# Side-chain choices in a minibinder against a UPF0125 protein

A tryptophan, the only one in its chain, lies on a strand at the binding site of the target, UPF0125 protein SAMN05421721_10450 from Gammaproteobacteria. All structures and effects on binding described here are computed, not measured.

Target sequence: MHIEIAYSGPRGQAWIQVEVPEGTTAAEAIHRSGLLERFPEMDLTTQKIGIFGRFCQPDHPVQEGDRVEIYHPARAVDEDEDDEEDD

Starting minibinder, 93 residues: SILHESRSELMMIVRELGLDEIEDAPMVGKREGGVYLFVVMIFYRNKKTGEKLIYDVYMRAHKGRVVADASGIKNPQVLAFLKEVVKVLKRRQ

The two are predicted to dock like this:
């Protein structure tokens, strides 16, 4: 079956079509796509994934025509220790 | 969580403004230290060229203020979309 996988990050983005067997999970589809090797900053333990804007678990089976999306974490700026007017 | 409801609302803006090159705009958010932080992932396809682009837009909302980081974005549909999203989110404050 054919699905899309979409990722956008600091090293670039990918919005690609992949062919996967029936019963493939979202996480398996991402692994089969090669995106984890292409974008080493991706980390599925910290990044949520979804299908058409809806969160899904990594073991969720994909369906024909799905778009699997890897989301950026919405972070409070953790470098907010000091302001920048120290002078 | 807020991703599903926000996406539907954002896609209503896309439809109402006639932004026919924006295909989807899922949003991931969290609350931290009294601030709402979001990333909107805008899926764009140019109708003439078929070019596909993803725009990641970081937004925050705090005490009735909503800010979107549109630095470097030149795409007219994306800019029009973000302007309206900021307005809608401000009203919900």
């Amino acid at each position: 079956m054919h699905i899309e996988i979409a990722y956008s990050g600091p090293r670039g983005q990918a919005w690609i079509q992949v062919e996967v067997p029936e019963g493939t999970t979202a996480a398996e589809a991402i692994h089969r796509s090669g995106l984890l090797e292409r974008f080493p900053e991706m980390d599925l333990t910290t990044q949520k994934i979804g299908i058409f804007g809806r969160f899904c678990q990594p073991d969720h089976p994909v369906q024909e025509g799905d778009r699997v999306e890897i989301y950026h974490p919405a972070r409070a700026v953790d470098e907010d220790e000091d302001d920048e007017e120290d002078d | 969580s807020i991703l599903h409801e926000s996406r539907s609302e954002l896609m209503m803006i896309v439809r109402e403004l006639g932004l026919d090159e924006i295909e989807d705009a899922p949003m991931v958010g969290k609350r931290e230290g009294g601030v709402y932080l979001f990333v909107v992932m805008i899926f764009y396809r140019n109708k003439k060229t078929g070019e596909k682009l993803i725009y990641d837009v970081y937004m925050r909302a705090h005490k009735g203020r909503v800010v979107a980081d549109a630095s470097g974005i030149k795409n007219p549909q994306v800019l029009a979309f973000l302007k309206e999203v900021v307005k809608v989110l401000k009203r919900r404050q």

Each step makes substitutions in the running best, initially this starting binder, and is compared with it.

## The central sheet and its margins

Step 1 is F43W/D56S. Binder Phe43, on strand 2, rests against target Ala6, Trp15, Arg67 and Glu69, while Asp56, on strand 3, hydrogen-bonds to target Ser8 and His72. The pair is a large predicted loss for binding. The pose shifts, with Trp43 keeping the same partners and Ser56 losing Ser8. Either the added bulk or the missing bond could be responsible.

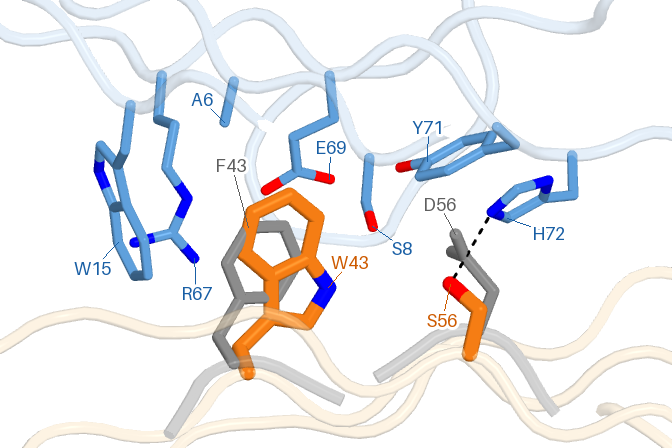
F43W/D56S near target Ser8, Trp15 and His72, with old side chains gray, new ones orange and target residues blue. Throughout, dashed lines are the polar contacts of just the one model drawn; the description keeps to bonds found in a majority of the models.

Step 2, P26Y, replaces a strand 1 proline that touches target Gly53 and Tyr71. So edited, the binder is expected to bind about as strongly. In a shifted pose, Tyr26 meets target Phe52 and Gly53 and hydrogen-bonds to Glu69, perhaps making up for leaving Tyr71. Proline stays.

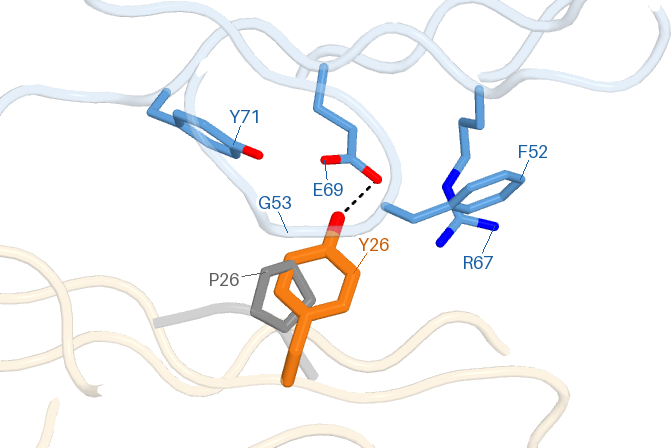
P26Y with target Phe52, Gly53, Glu69 and Tyr71.

Step 3 is L37Y/Y58L. Binder Leu37 (strand 2) lies against target Arg75, and Tyr58 (strand 3) only grazes target His72. On this prediction, the pair would make binding stronger, and it enters the running best. The binder shifts, bringing Tyr37 onto target Val77 and Leu58 against His72. Leucine may fit there more easily, but neither substitution is tested alone.

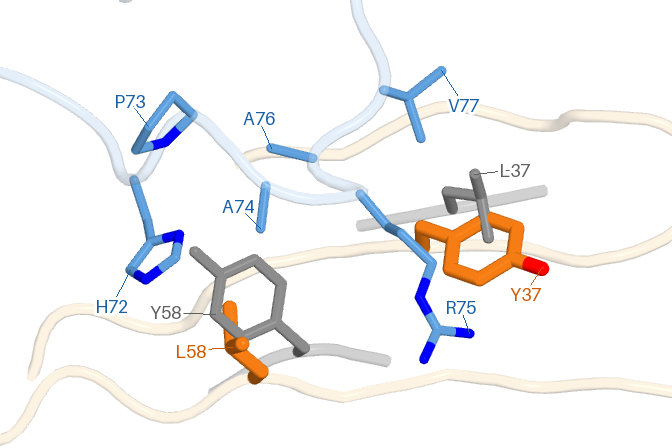
L37Y/Y58L with target His72, Arg75 and Val77.

## Around target Trp15

Step 4 is Y44M/K52Y. Binder Tyr44 (strand 2) brushes target Trp15, while Lys52 (strand 3) leans on that residue and hydrogen-bonds to its backbone. This is a modelled loss for binding. Tyr52 bonds to the backbone of target Gln13 and Trp15, but binder Ile54 loses its packing against Trp15, which may outweigh the added bond.

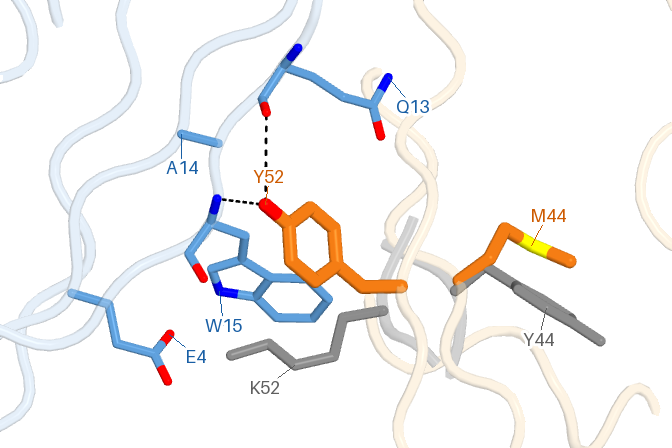
Y44M/K52Y with target Gln13, Ala14 and Trp15.

Step 5, Y44R, changes only the tyrosine at the fringe of target Trp15. With this substitution, the binder is predicted to hold about as strongly, and tyrosine stays. Arg44 is just as marginal a contact, and binder Lys52 loses its backbone hydrogen bond, suggesting that neither the ring nor that bond matters much.

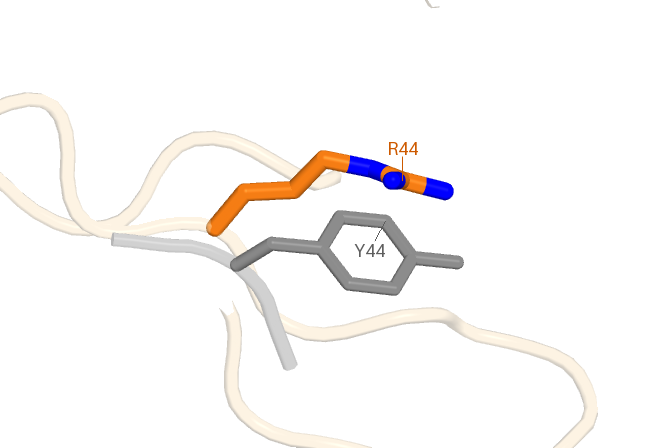
Y44R, with no target residue near enough to draw.

Step 6, F43E, puts a carboxylate where the binder's phenyl ring meets target Ala6, Trp15 and Arg67. As modelled, it would make binding much weaker. The binder takes a different pose, leaving Glu43 in faint contact with target Tyr71 and His72. Despite the nearby arginine, the original patch appears to need a nonpolar partner.

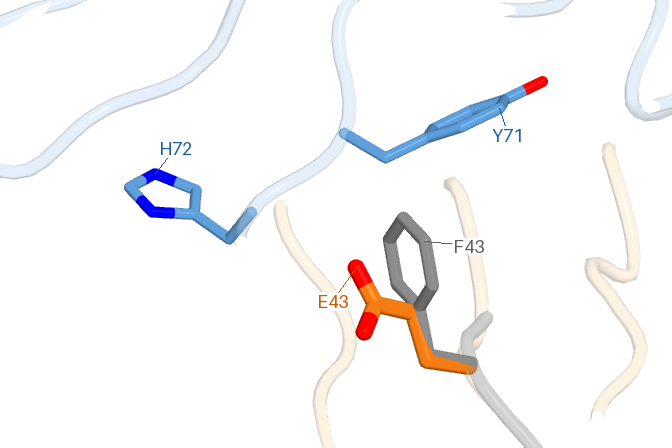
F43E with target Tyr71 and His72, the old binder overlaid on the new pose.

Step 7 is I54T. Binder Ile54, on strand 3, sits among target Ala6, Ser8, Gln13 and Trp15 and makes a backbone hydrogen bond to Gln13. The substitution is a computed loss for binding. Thr54 adds hydrogen bonds to target Gln13 and the Tyr7 backbone but packs only against Trp15, and binder Met41 leaves target Tyr71. The polar bonds probably do not repay the lost packing.

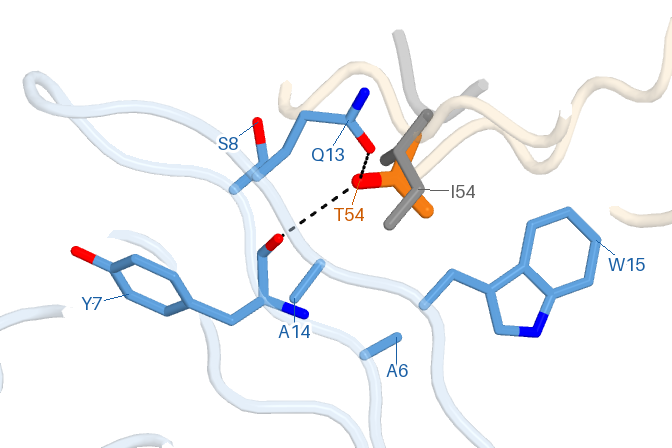
I54T with target Ala6, Tyr7, Gln13 and Trp15.

## Strand 1 and the target's loops

Step 8, K30E, reverses the charge of a strand 1 lysine that touches target Asp78. The edited binder is predicted to bind more strongly and becomes the running best. Glu30 forms a salt bridge with target Lys48, so the likely benefit is an acid facing a charge that lysine would repel.

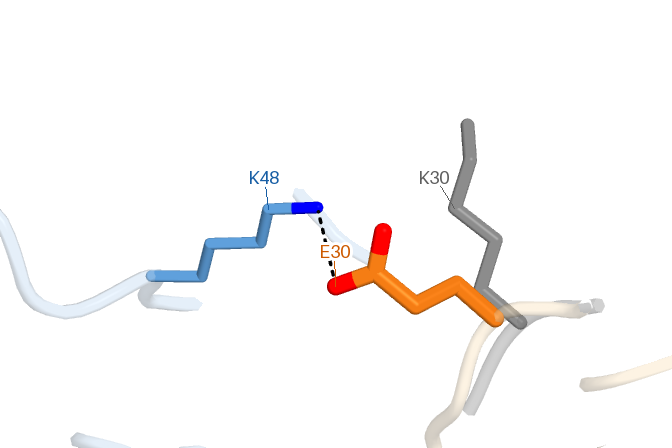
K30E with target Lys48, the old binder overlaid on the new pose.

Step 9 is D24Y/V39S/K52V. Binder Asp24 (strand 1) forms a salt bridge with target Arg67, Val39 (strand 2) skims target His72 and Ala74, and Lys52 contacts target Trp15. On this prediction, the trio would make binding far weaker. The pose shifts, Tyr24 finds no steady partner, Ser39 remains peripheral, and Val52 touches Trp15 without the hydrogen bond. Binder Glu23 takes over the bridge to Arg67, apparently without compensating, and no single substitution can be blamed.

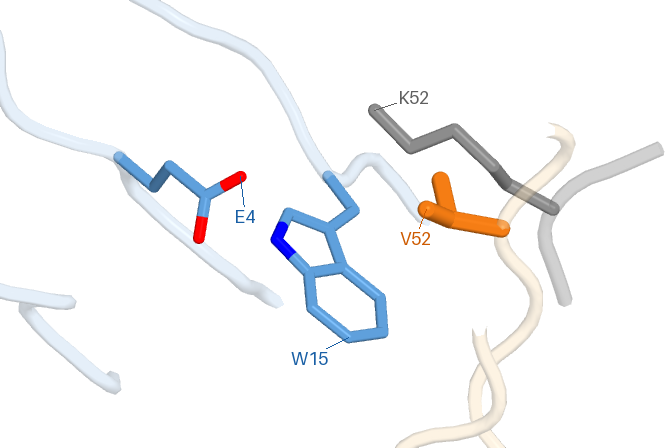
K52V with target Glu4 and Trp15.

Step 10 is R7K/V28A. Binder Arg7 (helix 1) touches target Phe52 near the like-charged Arg67, and Val28 (strand 1) covers target Gly53, Phe55 and Tyr71. The pair is a large predicted loss for binding. Lys7 hydrogen-bonds to the Phe52 backbone, while Ala28 no longer reaches Gly53. An underfilled hydrophobic contact is plausible, though the lysine may contribute.

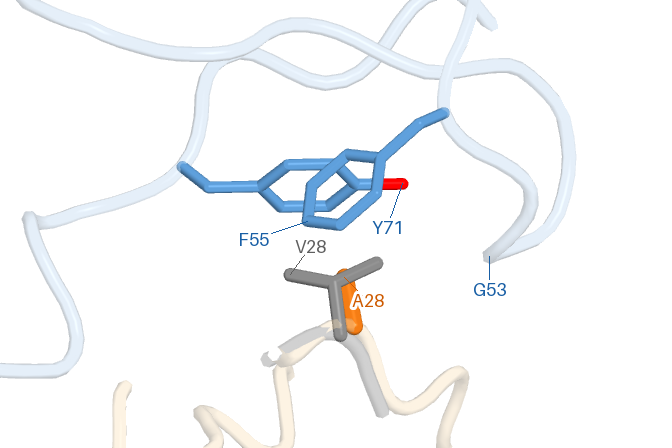
V28A with target Gly53, Phe55 and Tyr71.

Step 11 is H4Y/L58F/R65K. Binder His4, in a loop, touches target Arg54, Leu58 touches target His72, and Arg65 (strand 4) has no steady partner. So edited, the binder is expected to bind much less strongly. Tyr4 and Phe58 keep those partners, and Lys65 just reaches the target's acidic tail. Binder Met41 and Ile54 lose target Glu69 and Ala6 respectively, but the contacts do not clearly explain so large a drop.

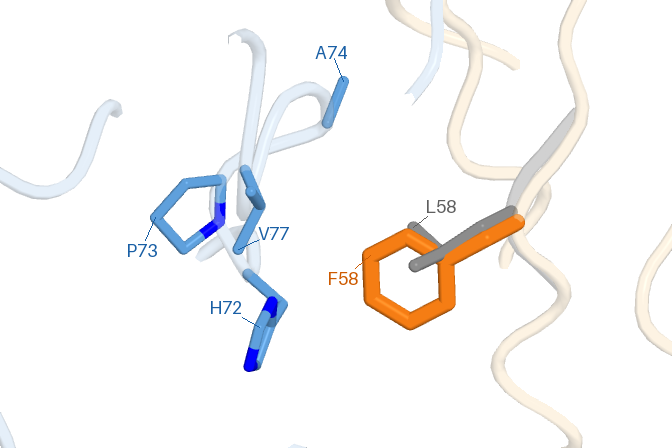
L58F with target His72, Pro73, Ala74 and Val77.

Step 12, P26V, replaces the strand 1 proline, which now rests on target Glu69. As computed, it would make binding stronger, and it is carried forward. Val26 settles against target Phe52 and Gly53, and binder Phe43 picks up Glu69. Valine suits a strand better than proline, but since tyrosine brings no gain in step 2, compact shape probably matters too.

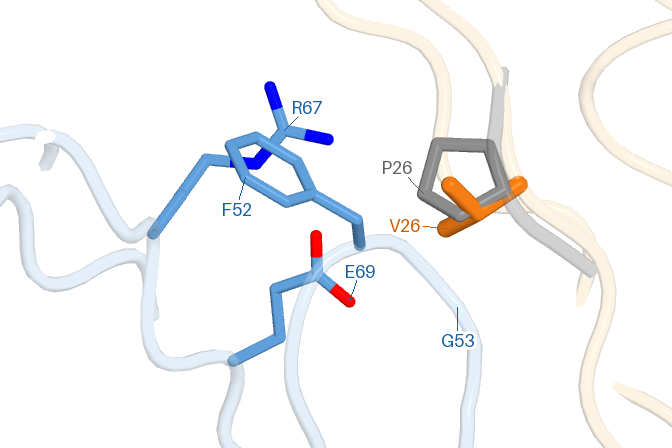
P26V with target Phe52, Gly53 and Glu69.

## From target His72 across to Trp15

Step 13 is E5L/G29V/D56E. Binder Glu5, in a loop, has no steady contact, Gly29 (strand 1) grazes target Phe55, and Asp56 now lies against target Ser8. The set is a predicted gain for binding, and all three join the running best. Leu5 and Val29 add no contacts, whereas Glu56 lies along target His72 and hydrogen-bonds to its backbone. Binder Glu30 also gains packing against target Lys48 and Phe55. Glutamate's longer reach or a strand stiffened by valine could explain the result.

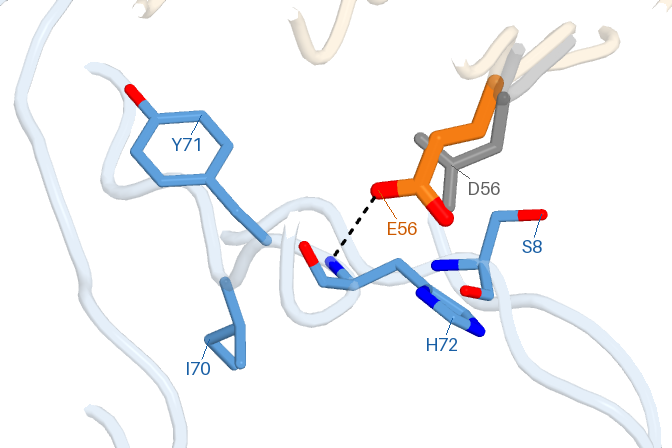
D56E with target Ser8, Tyr71 and His72.

Step 14, V26F/E56Y, puts aromatic rings where binder Val26 meets target Phe52 and Gly53 and Glu56 meets target His72. With both, the binder is predicted to bind far less strongly. Phe26 adds target Glu69 and Tyr71, and Tyr56 adds target Ser8, yet binder Glu30, Val39 and Leu58 each lose packing. The rings may prop their neighbours away from the target.

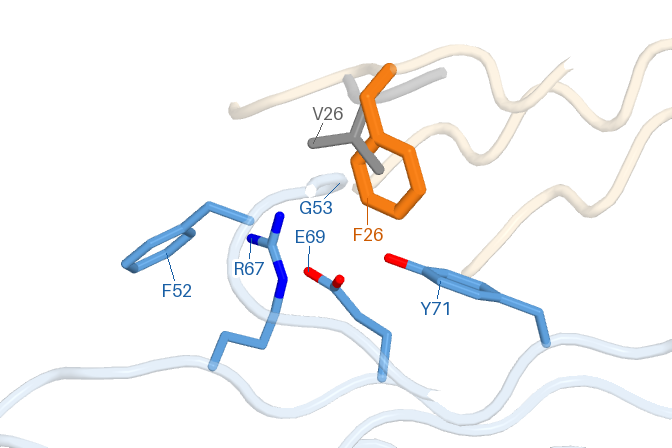
V26F with target Phe52, Gly53, Glu69 and Tyr71.

Step 15, F43I, removes the binder ring that spans target Ala6, Trp15 and Arg67. On this prediction, it would make binding weaker. Ile43 reaches only Trp15, and binder Ile54 loses its own contact with that residue. Hydrophobicity alone seems insufficient without the breadth of the ring.

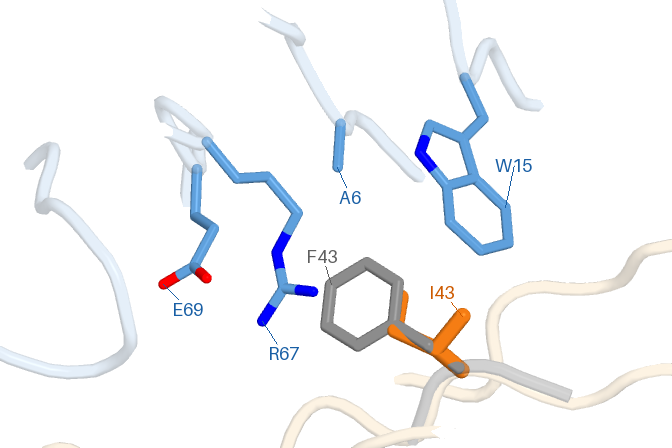
F43I with target Ala6, Trp15 and Arg67.

Step 16 is V39T/F43Q/E56N. Binder Val39 now rests on target Tyr71 and Ala74, Phe43 on the patch around target Trp15, and Glu56 on target His72. The combination is a large modelled loss for binding. Thr39 trades Ala74 for a bond to the His72 backbone, Asn56 bonds to the backbone of target Ser8 instead, and Gln43 keeps only Trp15. Losing the ring probably contributes, given steps 6 and 15.

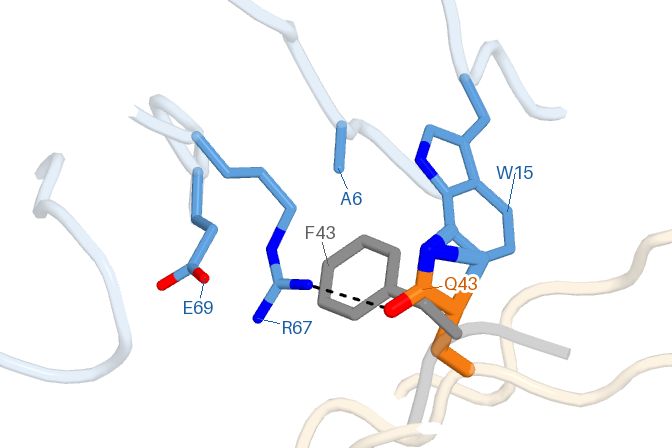
F43Q with target Ala6, Trp15 and Arg67.

Step 17, R7G/E56V, removes the binder arginine beside target Phe52 and the glutamate bonded to target His72. The edited binder is expected to bind about as strongly, so the running best stands. Gly7 has no steady contact and Val56 very little, but binder Val26, Val39 and Met41 find new packing. Both old side chains may be dispensable, or relief of repulsion from target Arg67 may offset a cost.

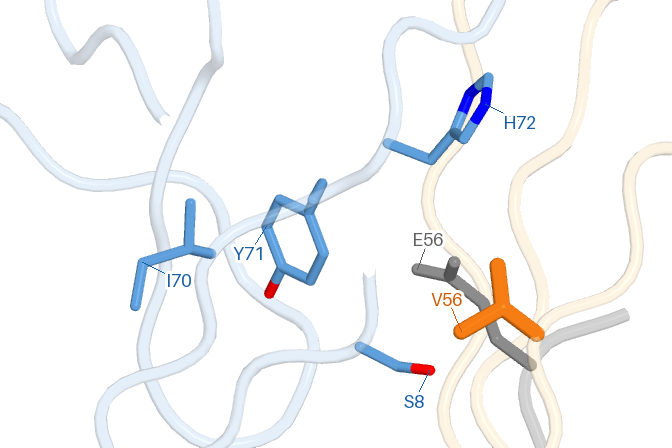
E56V with target Ser8 and His72.

Step 18, I54K, puts a charge where the binder's isoleucine nestles among target Ala6, Ser8, Gln13 and Trp15. As modelled, it would make binding weaker. Lys54 keeps Ala6 and Trp15 and hydrogen-bonds to target Ser8, Gln13 and the Tyr7 backbone. As with threonine, extra bonds seem a poor exchange for a nonpolar fit, and partly burying a charge is probably costly.

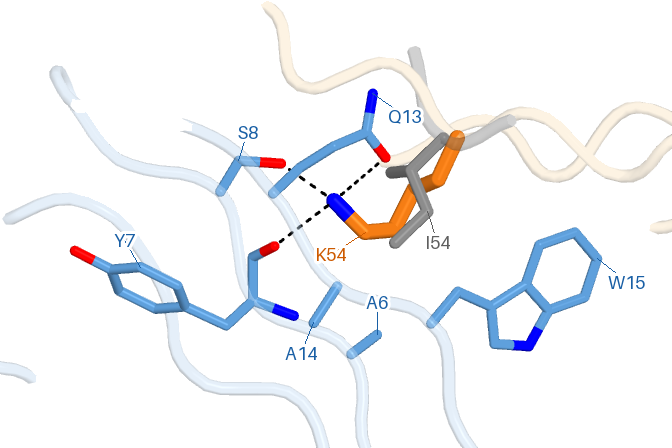
I54K with target Tyr7, Ser8, Gln13 and Trp15.

Step 19 is L58F alone, at the binder leucine against target His72. It is roughly binding-neutral in the prediction, and leucine stays. Phe58 extends to target Pro73 and Ala74 without evident benefit. This suggests that the loss in step 11 comes from the other substitutions or their combination, although the surrounding sequence differs.

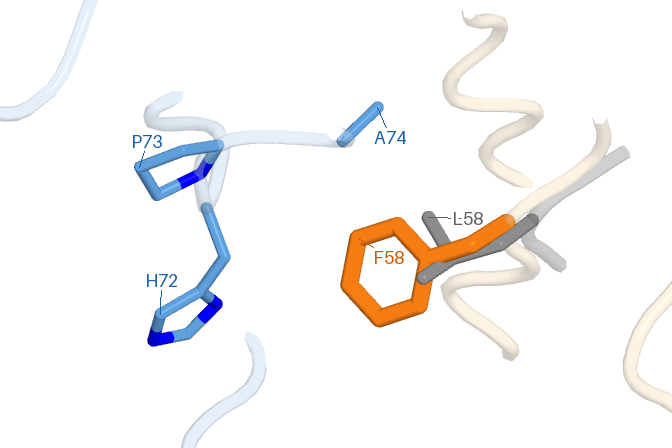
L58F with target His72, Pro73 and Ala74.

## The whole interface

The best design overall comes from step 13 and carries E5L/P26V/G29V/K30E/L37Y/D56E/Y58L. It is predicted to bind far better than the start, with a confidently modelled interface.

Final sequence: SILHLSRSELMMIVRELGLDEIEDAVMVVEREGGVYYFVVMIFYRNKKTGEKLIYEVLMRAHKGRVVADASGIKNPQVLAFLKEVVKVLKRRQ

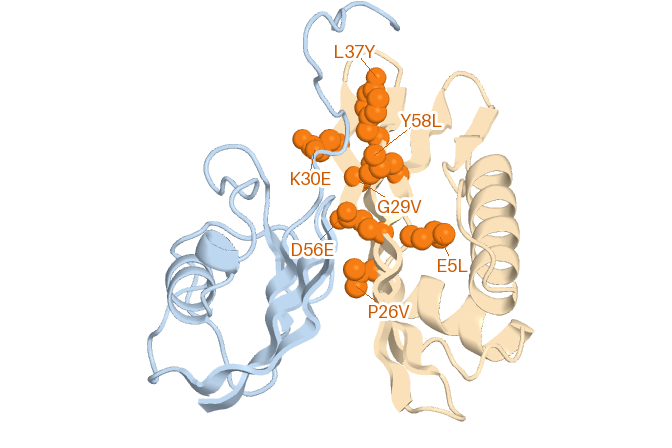
The final complex, with the target pale blue, the binder pale orange and side chains that differ from the start as orange spheres.

The predictions favor a binder sheet with a nonpolar centre. The clearest preferences are for binder Phe43 and Ile54, a flat ring and a branched aliphatic chain over target Ala6 and Trp15. Compact Val26, and probably Val28, suit the target loop from Phe52 to Phe55, while binder Val39 and Met41 cover target Tyr71.

At the rim, they favor acids facing the target's basic residues, most directly Glu30 opposite Lys48. Binder Asp24 and Glu32 likewise pair with target Arg67 and Arg75. Binder Tyr37, Glu56 and Leu58 line the target's His72 to Arg75 loop, though their support comes from combined substitutions, and positions 56 and 58 allow some variation.

The predictions argue against polar or charged residues at binder positions 43 and 54, against a smaller hydrophobe at 43, and against rings at 26 and 56 together. Added hydrogen bonds are not favored when they cost central packing.